# Designing a minibinder for a bacterial DUF503 protein

A leucine on one strand of a bacterial DUF503 domain-containing protein offers its oily side chain to an approaching partner, with charged residues lying to either side. That protein is our target, and the binder is a helical miniprotein of 73 residues.

Target sequence: MYVGALELDLLLGDVHSLKQKRSLVRPVLAELVRRFAVSAAEVGDHDLHRRALIGVAVAGADARHVSEVLDSCERLVAARPELDLLSARRRLMGPDDDYPATSSEGSTSHG

Starting binder: DELFEIFRYLVRNPGDDGEAAIERAIFEGDRARLRRKLARLAAKLARNGPEEFSDAELREIYDYQVARFRREQ

Folding the sequences together gives this model.
């Protein structure tokens, strides 16, 4: 199983309230879910009206497909004229990745 | 990186005509479109707060914008 995660850091122009921010962000989240069948949510900057951090997650059997879905999500957000996509961070976890250990010692895995 | 330093300066110094003049003088070809996009973004970041973003954050934003611009060419 591959899991892809994407964080999109957004600047919102001419937004002066959290209510106005919600009206810009919520449709973007809904479209990401509708078009790409991903999990999408605001995951940071909740108290800032000119900033938003959007998180996207998707699981799949094929690393290329997962990456292409994240690319499509990033392009959708980058194309929004009401938003400025400042940066994107992504992570891909595959079947060969180790789970985090419960101690400070490296190479420990939970099987 | 001269372009990153210009981008950071524009964020830190809203309304500085000196940087705008330098920006116009050094734009050429495909880099002209990238520089215009960065200048517009810098103005938006500066309106959000000239010191709101750390130098590390500005580096991340800049690197992302350059990478995205190159993918779109």
């Amino acid at each position: 199983m591959y899991v892809g995660a994407l964080e999109l850091d957004l600047l919102l122009g001419d937004v002066h309230s959290l209510k106005q921010k919600r009206s810009l962000v919520r449709p973007v989240l809904a479209e990401l879910v509708r078009r790409f069948a991903v999990s999408a949510a605001e995951v940071g900057d909740h108290d800032l009206h000119r900033r938003a951090l959007i998180g996207v997650a998707v699981a799949g059997a094929d690393a290329r497909h997962v990456s292409e879905v994240l690319d499509s999500c990033e392009r959708l957000v980058a194309a929004r004229p009401e938003l400025d996509l400042l940066s994107a961070r992504r992570r891909l976890m595959g079947p060969d990745d180790d789970y985090p250990a419960t101690s400070s010692e490296g190479s420990t895995s939970h099987g | 990186d001269e372009l990153f330093e210009i981008f950071r300066y524009l964020v830190r110094n809203p309304g500085d005509d000196g940087e705008a003049a330098i920006e116009r003088a050094i734009f050429e070809g495909d880099r002209a479109r990238l520089r215009r996009k960065l200048a517009r973004l810098a103005a938006k970041l500066a309106r959000n707060g000239p010191e709101e973003f750390s130098d590390a954050e500005l580096r991340e934003i800049y690197d992302y914008q350059v990478a995205r611009f190159r993918r779109e060419q």

The leucine is the target's L86, and the binder meets it and its neighbors with helix 3, helix 4 and the loop between them. Each candidate makes one or two swaps in the baseline, the best design so far. All structures and binding outcomes here come from computation, not measurement.

Candidate 1. The swaps are N48->E in helix 3, where asparagine rests against the target's L11, and F53->Y in the loop, where phenylalanine touches the target's R51 and L86. Predicted binding is about the same, so the baseline stays. E48 adds a salt bridge to the target's R50, while Y53 hydrogen-bonds to R51 but leaves L86. The gains and loss may cancel.

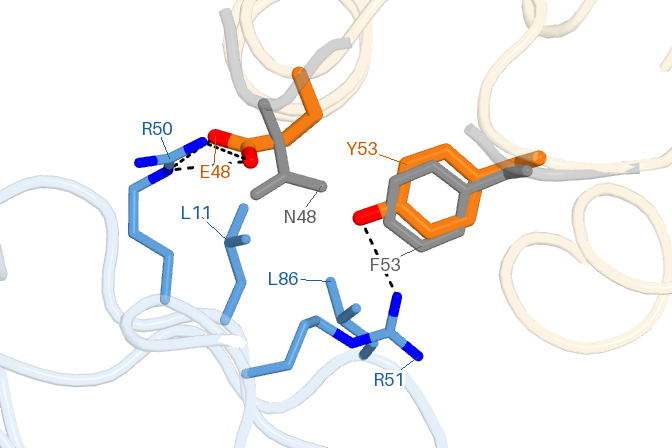
N48->E and F53->Y, with old side chains gray, new ones orange, and target residues L11, R50, R51 and L86 blue. Here and below, any dashes link polar atoms that lie close in one sampled model; only those that persist from model to model count as bonds in the text.

Candidate 2. Helix 4 takes Y64->I and R68->L. The tyrosine lies along target residues L85 through A88 and hydrogen-bonds to E74, while the arginine grazes A78 and L85. This pair comes out far behind in the prediction. The binder can no longer be placed reliably, plausibly for want of the broad ring, though either swap could contribute.

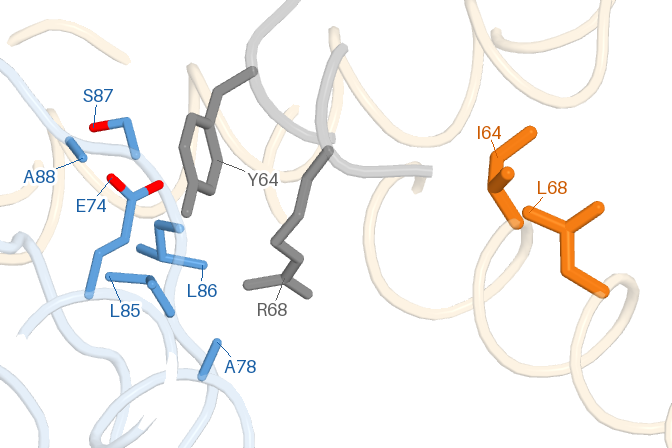
Y64->I and R68->L, laid onto the earlier pose, with target residues E74, A78 and L85 through A88.

Candidate 3. Y64->N alone replaces the ring that spans the target's strand and E74. Predicted binding is weaker. No dependable binding position emerges, suggesting that a short polar side chain cannot cover the same ground.

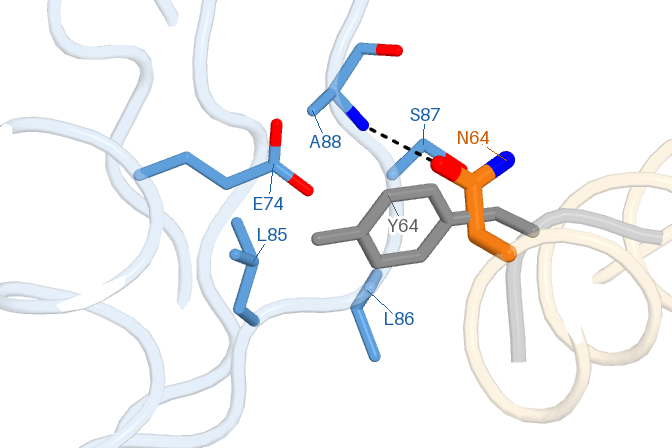
Y64->N with target residues E74 and L85 through A88.

Candidate 4. R33->E reverses a charge in helix 3, at a position without lasting target contact. It comes out ahead in the prediction and becomes the baseline. E33 makes no steady contact either, so the interface does not explain the gain.

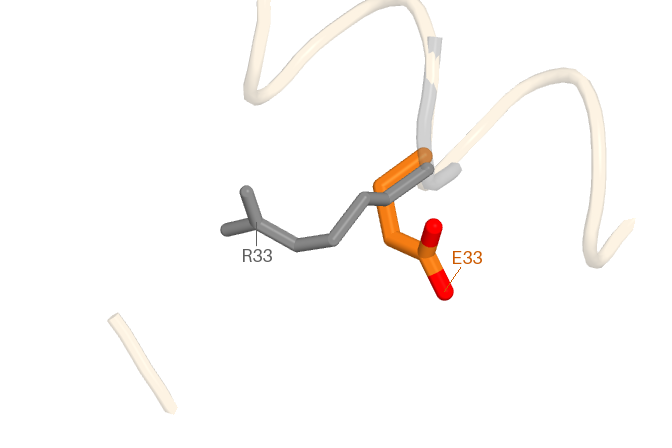
R33->E, with no target residue close enough to draw.

Candidate 5. N48->Y puts a ring where asparagine touches the target's L11. Predicted binding is stronger, and the swap is kept. Y48 reaches the target's R50 and R51 as well as L11, although the binder's L41 slips off L86. The ring probably suits the nonpolar surface of the leucine and the arginine stems.

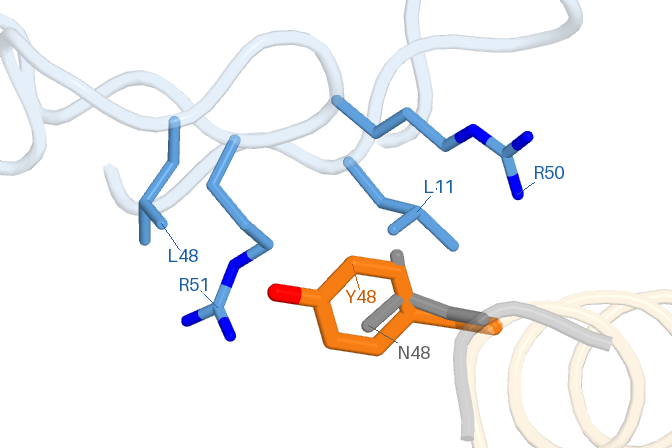
N48->Y with target residues L11, L48, R50 and R51.

Candidate 6. L45->E and Y48->K replace a leucine resting on the target's L86 and the tyrosine covering L11, R50 and R51. The prediction puts this candidate far behind. It finds no convincing placement, perhaps because charged groups are costly to bury against leucines.

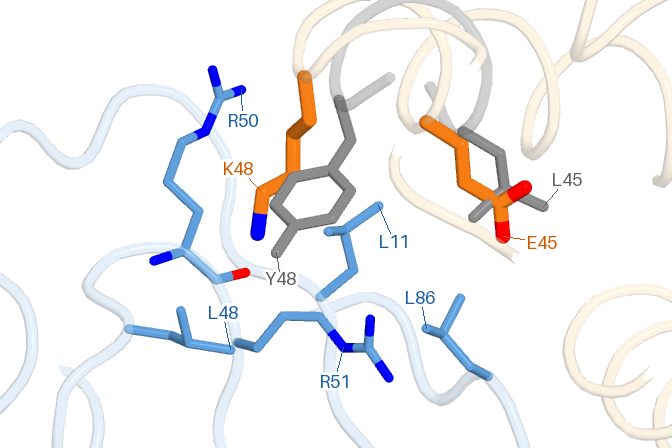
L45->E and Y48->K with target residues L11, L48, R50, R51 and L86.

Candidate 7. E23->R in helix 2 comes with A43->L in helix 3, and neither old residue steadily touches the target. Predicted binding is stronger, so both join the baseline. The new side chains also stay off the interface, but the binder's Y48 gains a backbone hydrogen bond with the target's R50. The benefit may be indirect.

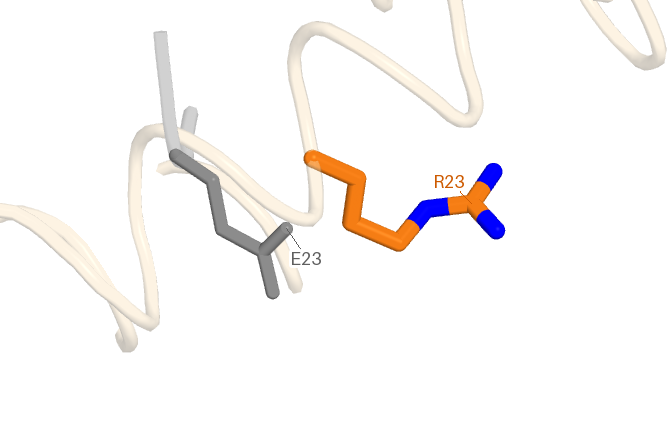
E23->R, with the old binder laid onto the new pose and no target residue near enough to draw.

Candidate 8. E60->W replaces a glutamate that touches the target's S87 and pairs with R89, while Y64->K replaces the tyrosine on the same strand. Predicted binding is much weaker. No trustworthy complex emerges, and giving up a salt bridge and the tyrosine's packing together is a likely cause.

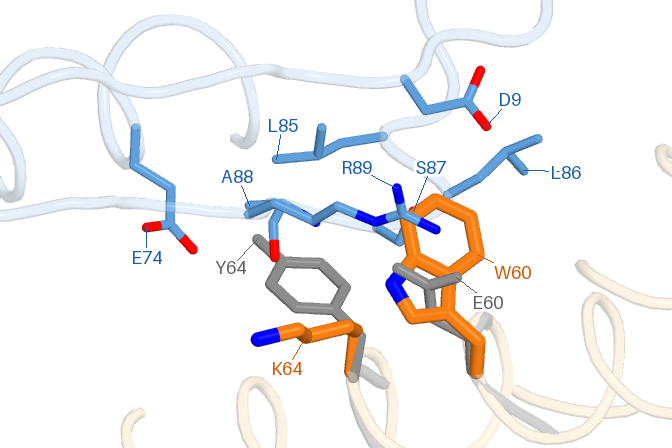
E60->W and Y64->K, laid onto the earlier pose, with target residues D9, E74 and L85 through R89.

Candidate 9. L45->Q and F53->Y alter residues that both meet the target's L86, with the phenylalanine also touching R51. The pair comes out behind in the prediction. Q45 stays on L86, but Y53 only brushes L11 and R51, and the binder's Y48 shifts from those residues toward the target's G13. Added polarity probably unsettles this nonpolar cluster.

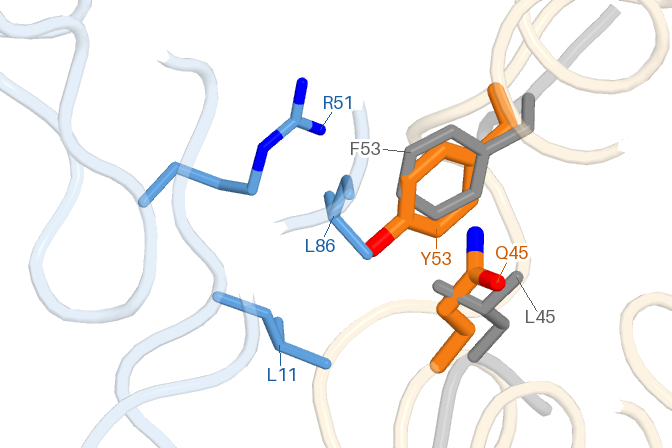
L45->Q and F53->Y with target residues L11, R51 and L86.

Candidate 10. D16->P and I22->A change helix 2 positions that lack stable target contacts. The candidate comes out ahead in the prediction, and both swaps carry forward. Neither new residue engages the target. Elsewhere, the binder's L41 gains contact with the target's D84 and Y48 loses its backbone hydrogen bond, which leaves the improvement unexplained.

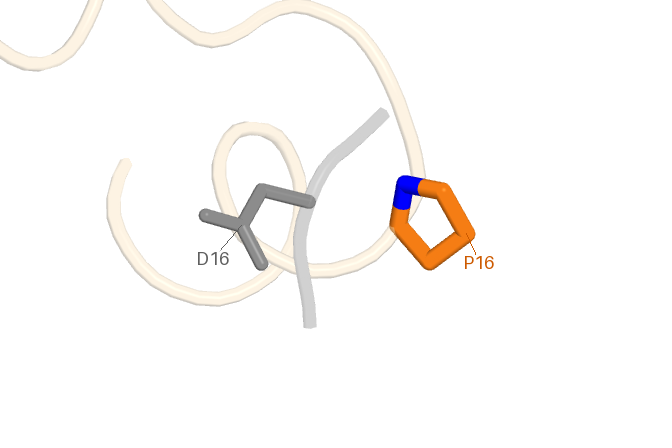
D16->P, with the old binder laid onto the new pose and no target residue within drawing range.

Candidate 11. E60->W is paired with Q65->W. The glutamate contacts the target's S87 and R89, and the glutamine hydrogen-bonds to the backbone of L85 and L86. The result is far weaker predicted binding. The binder's position becomes uncertain, possibly because two bulky rings keep helix 4 from seating against the strand.

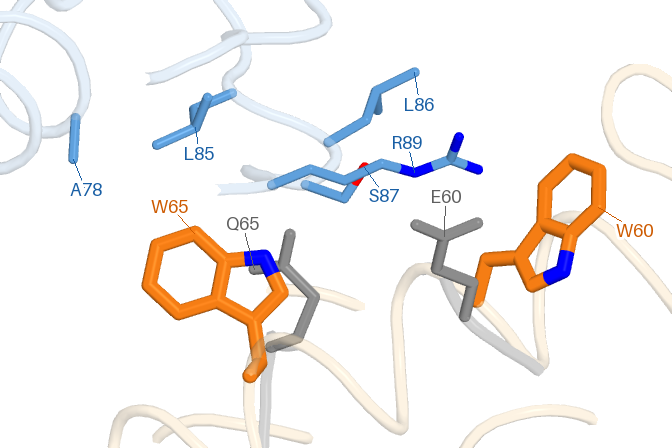
E60->W and Q65->W with target residues A78, L85, L86, S87 and R89.

Candidate 12. R47->E changes an arginine that skims the target's R50, and Y48->Q changes the ring over L11, R50 and R51. This candidate falls behind in the prediction. E47 still only skims R50, Q48 keeps just L11, and the binder's L41 leaves D84. Reduced coverage at position 48 is a plausible reason, though that swap is not isolated.

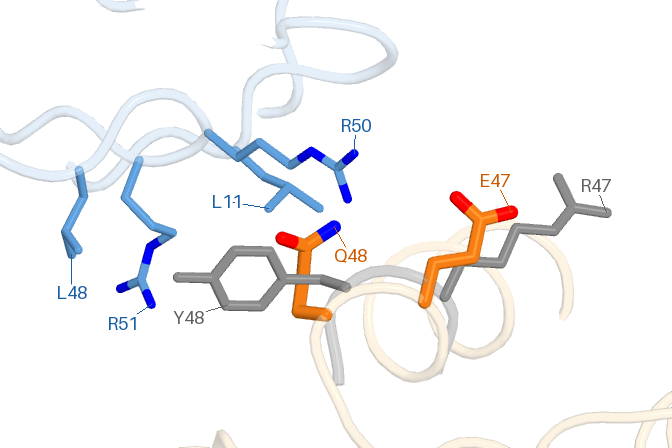
R47->E and Y48->Q with target residues L11, L48, R50 and R51.

Candidate 13. Y48->R and Y64->T replace both interface tyrosines, one on the target's L11, R50 and R51, the other on E74 and the L86 strand. Predicted binding is much weaker. Each newcomer hydrogen-bonds to target backbone, but R48 brings positive charge close to the target's R51, and T64 misses E74 and L85. The binder's R68 picks up those last two, apparently without making up for the rings.

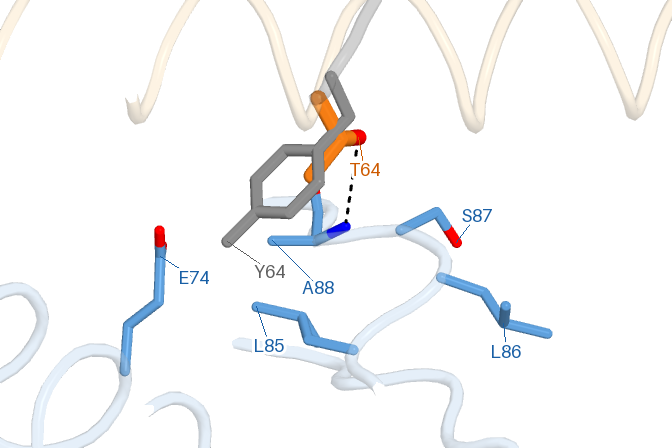
Y64->T with target residues E74 and L85 through A88.

Candidate 14. Q65->W on its own replaces the glutamine bonded to the target's backbone at L85 and L86. It lands far behind in the prediction. Tryptophan keeps those hydrogen bonds and presses against L85, yet the binder's L41 and R68 lose the target's D84 and A78, respectively. Its bulk may disturb the wider fit.

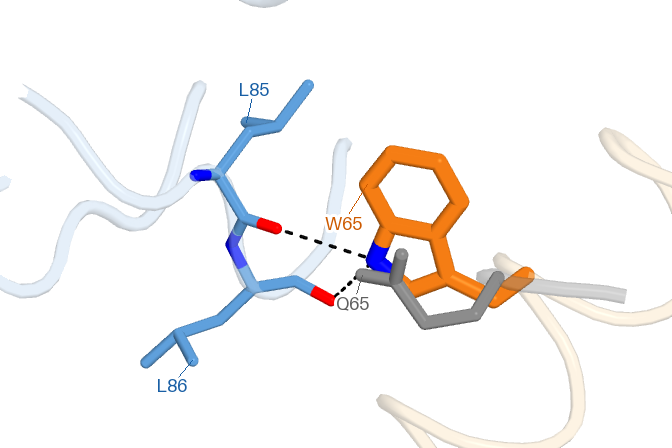
Q65->W with target residues L85 and L86.

Candidate 15. R47->E reverses the charge beside the target's R50, while Q65->N shortens the amide bonded to the L85 and L86 backbone. Predicted binding is weaker. E47 forms a salt bridge with R50 and N65 keeps the backbone bonds, but the binder's R71 loses its bridge to E74, and L41 leaves D84. The shorter amide may shift helix 4, though either swap could be responsible.

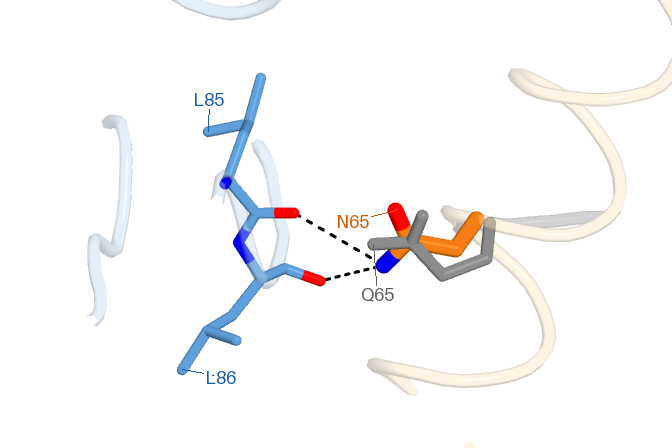
Q65->N with target residues L85 and L86.

Candidate 16. L41->Y enlarges a helix 3 residue lying against the target's D84 and L86. The prediction places it far behind. Y41 hydrogen-bonds to D84 but gives up L86, as does the binder's L45, and Y48 loses the target's R51. The ring seems to disrupt neighboring packing more than new polar contacts can repay.

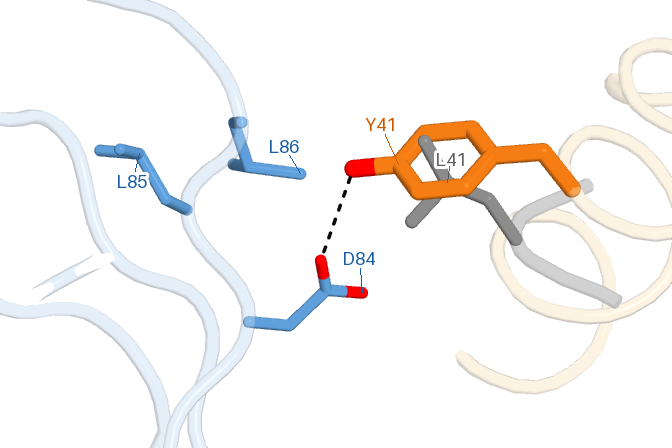
L41->Y with target residues D84, L85 and L86.

Candidate 17. Y48->Q and Y64->A exchange the rings on the target's L11 patch and L86 strand for smaller side chains. Predicted binding is far weaker. Q48 touches only the target's L11 and A64 only S87, while the binder's F53 loses L86. The shrunken contact surface probably explains the drop.

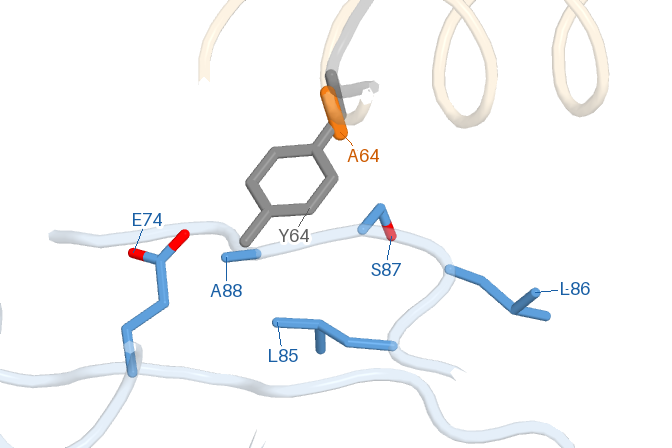
Y64->A with target residues E74 and L85 through A88.

Candidate 18. R47->Y replaces the arginine that lightly brushes the target's R50. It comes out behind in the prediction. Y47 finds no steady partner, and the binder's L41 and E60 lose their packing against the target's D84 and S87, respectively. The local contacts offer no clear reason.

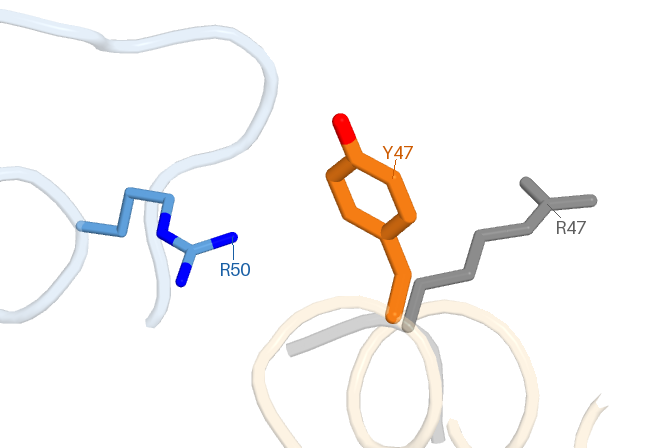
R47->Y with target residue R50.

Candidate 19. F53->D puts an acid where the loop's ring meets the target's R51 and L86. Weaker predicted binding follows. D53 forms a salt bridge with R51 but abandons L86, and the binder's Y48 slides from the target's L11 and R51 toward G13 and D14. The charge pair seems a poor substitute for nonpolar packing.

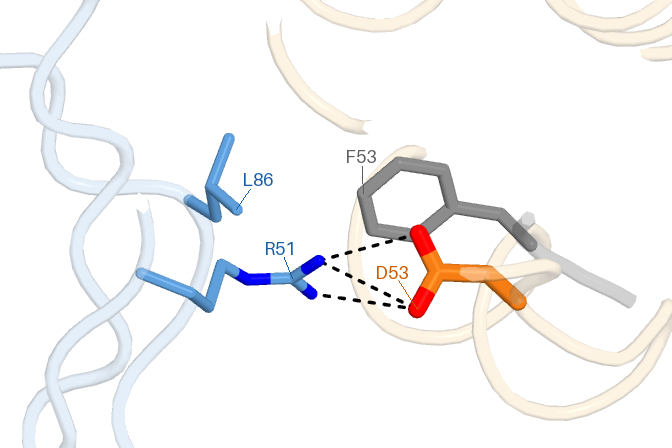
F53->D with target residues R51 and L86.

The best design overall is candidate 10, which carries D16->P, I22->A, E23->R, R33->E, A43->L and N48->Y. It comes out far ahead of the start in the prediction, with a confidently modelled interface.

Final binder: DELFEIFRYLVRNPGPDGEAAARRAIFEGDRAELRRKLARLALKLARYGPEEFSDAELREIYDYQVARFRREQ

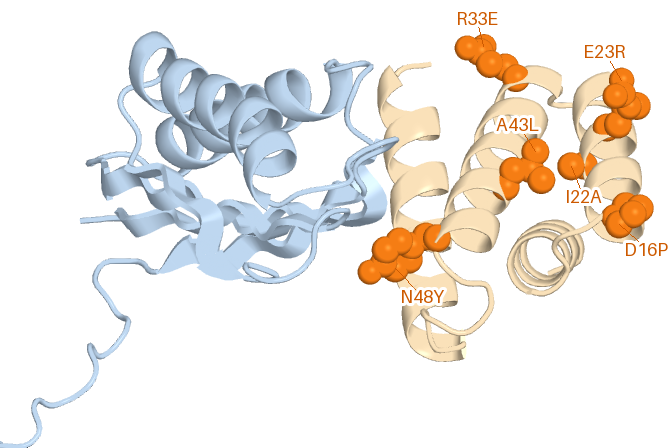
The final complex, with the target pale blue, the binder pale orange, and side chains that differ from the start as orange spheres.

So what does this target want? The predictions favor nonpolar cover for its L86, supplied by the binder's L41, L45, F53 and I61. They also favor tyrosine at binder position 48, over the target's L11, R50 and R51, and at 64, along the strand and within reach of E74. Glutamine at 65 suits the strand's backbone. Around this core, the binder's K44, E60 and R71 pair with the target's D84, R89 and E74, respectively, though none of those bridges is tested alone. Arginine is preferred at binder position 47, and swaps outside the interface can help for less obvious reasons.

The predictions disfavor trading either tyrosine for a smaller or charged residue, placing charge against L86, and adding bulky rings at binder positions 41 or 65. In these models, an extra hydrogen bond or salt bridge brings no net gain when it comes at the cost of packing around that central leucine.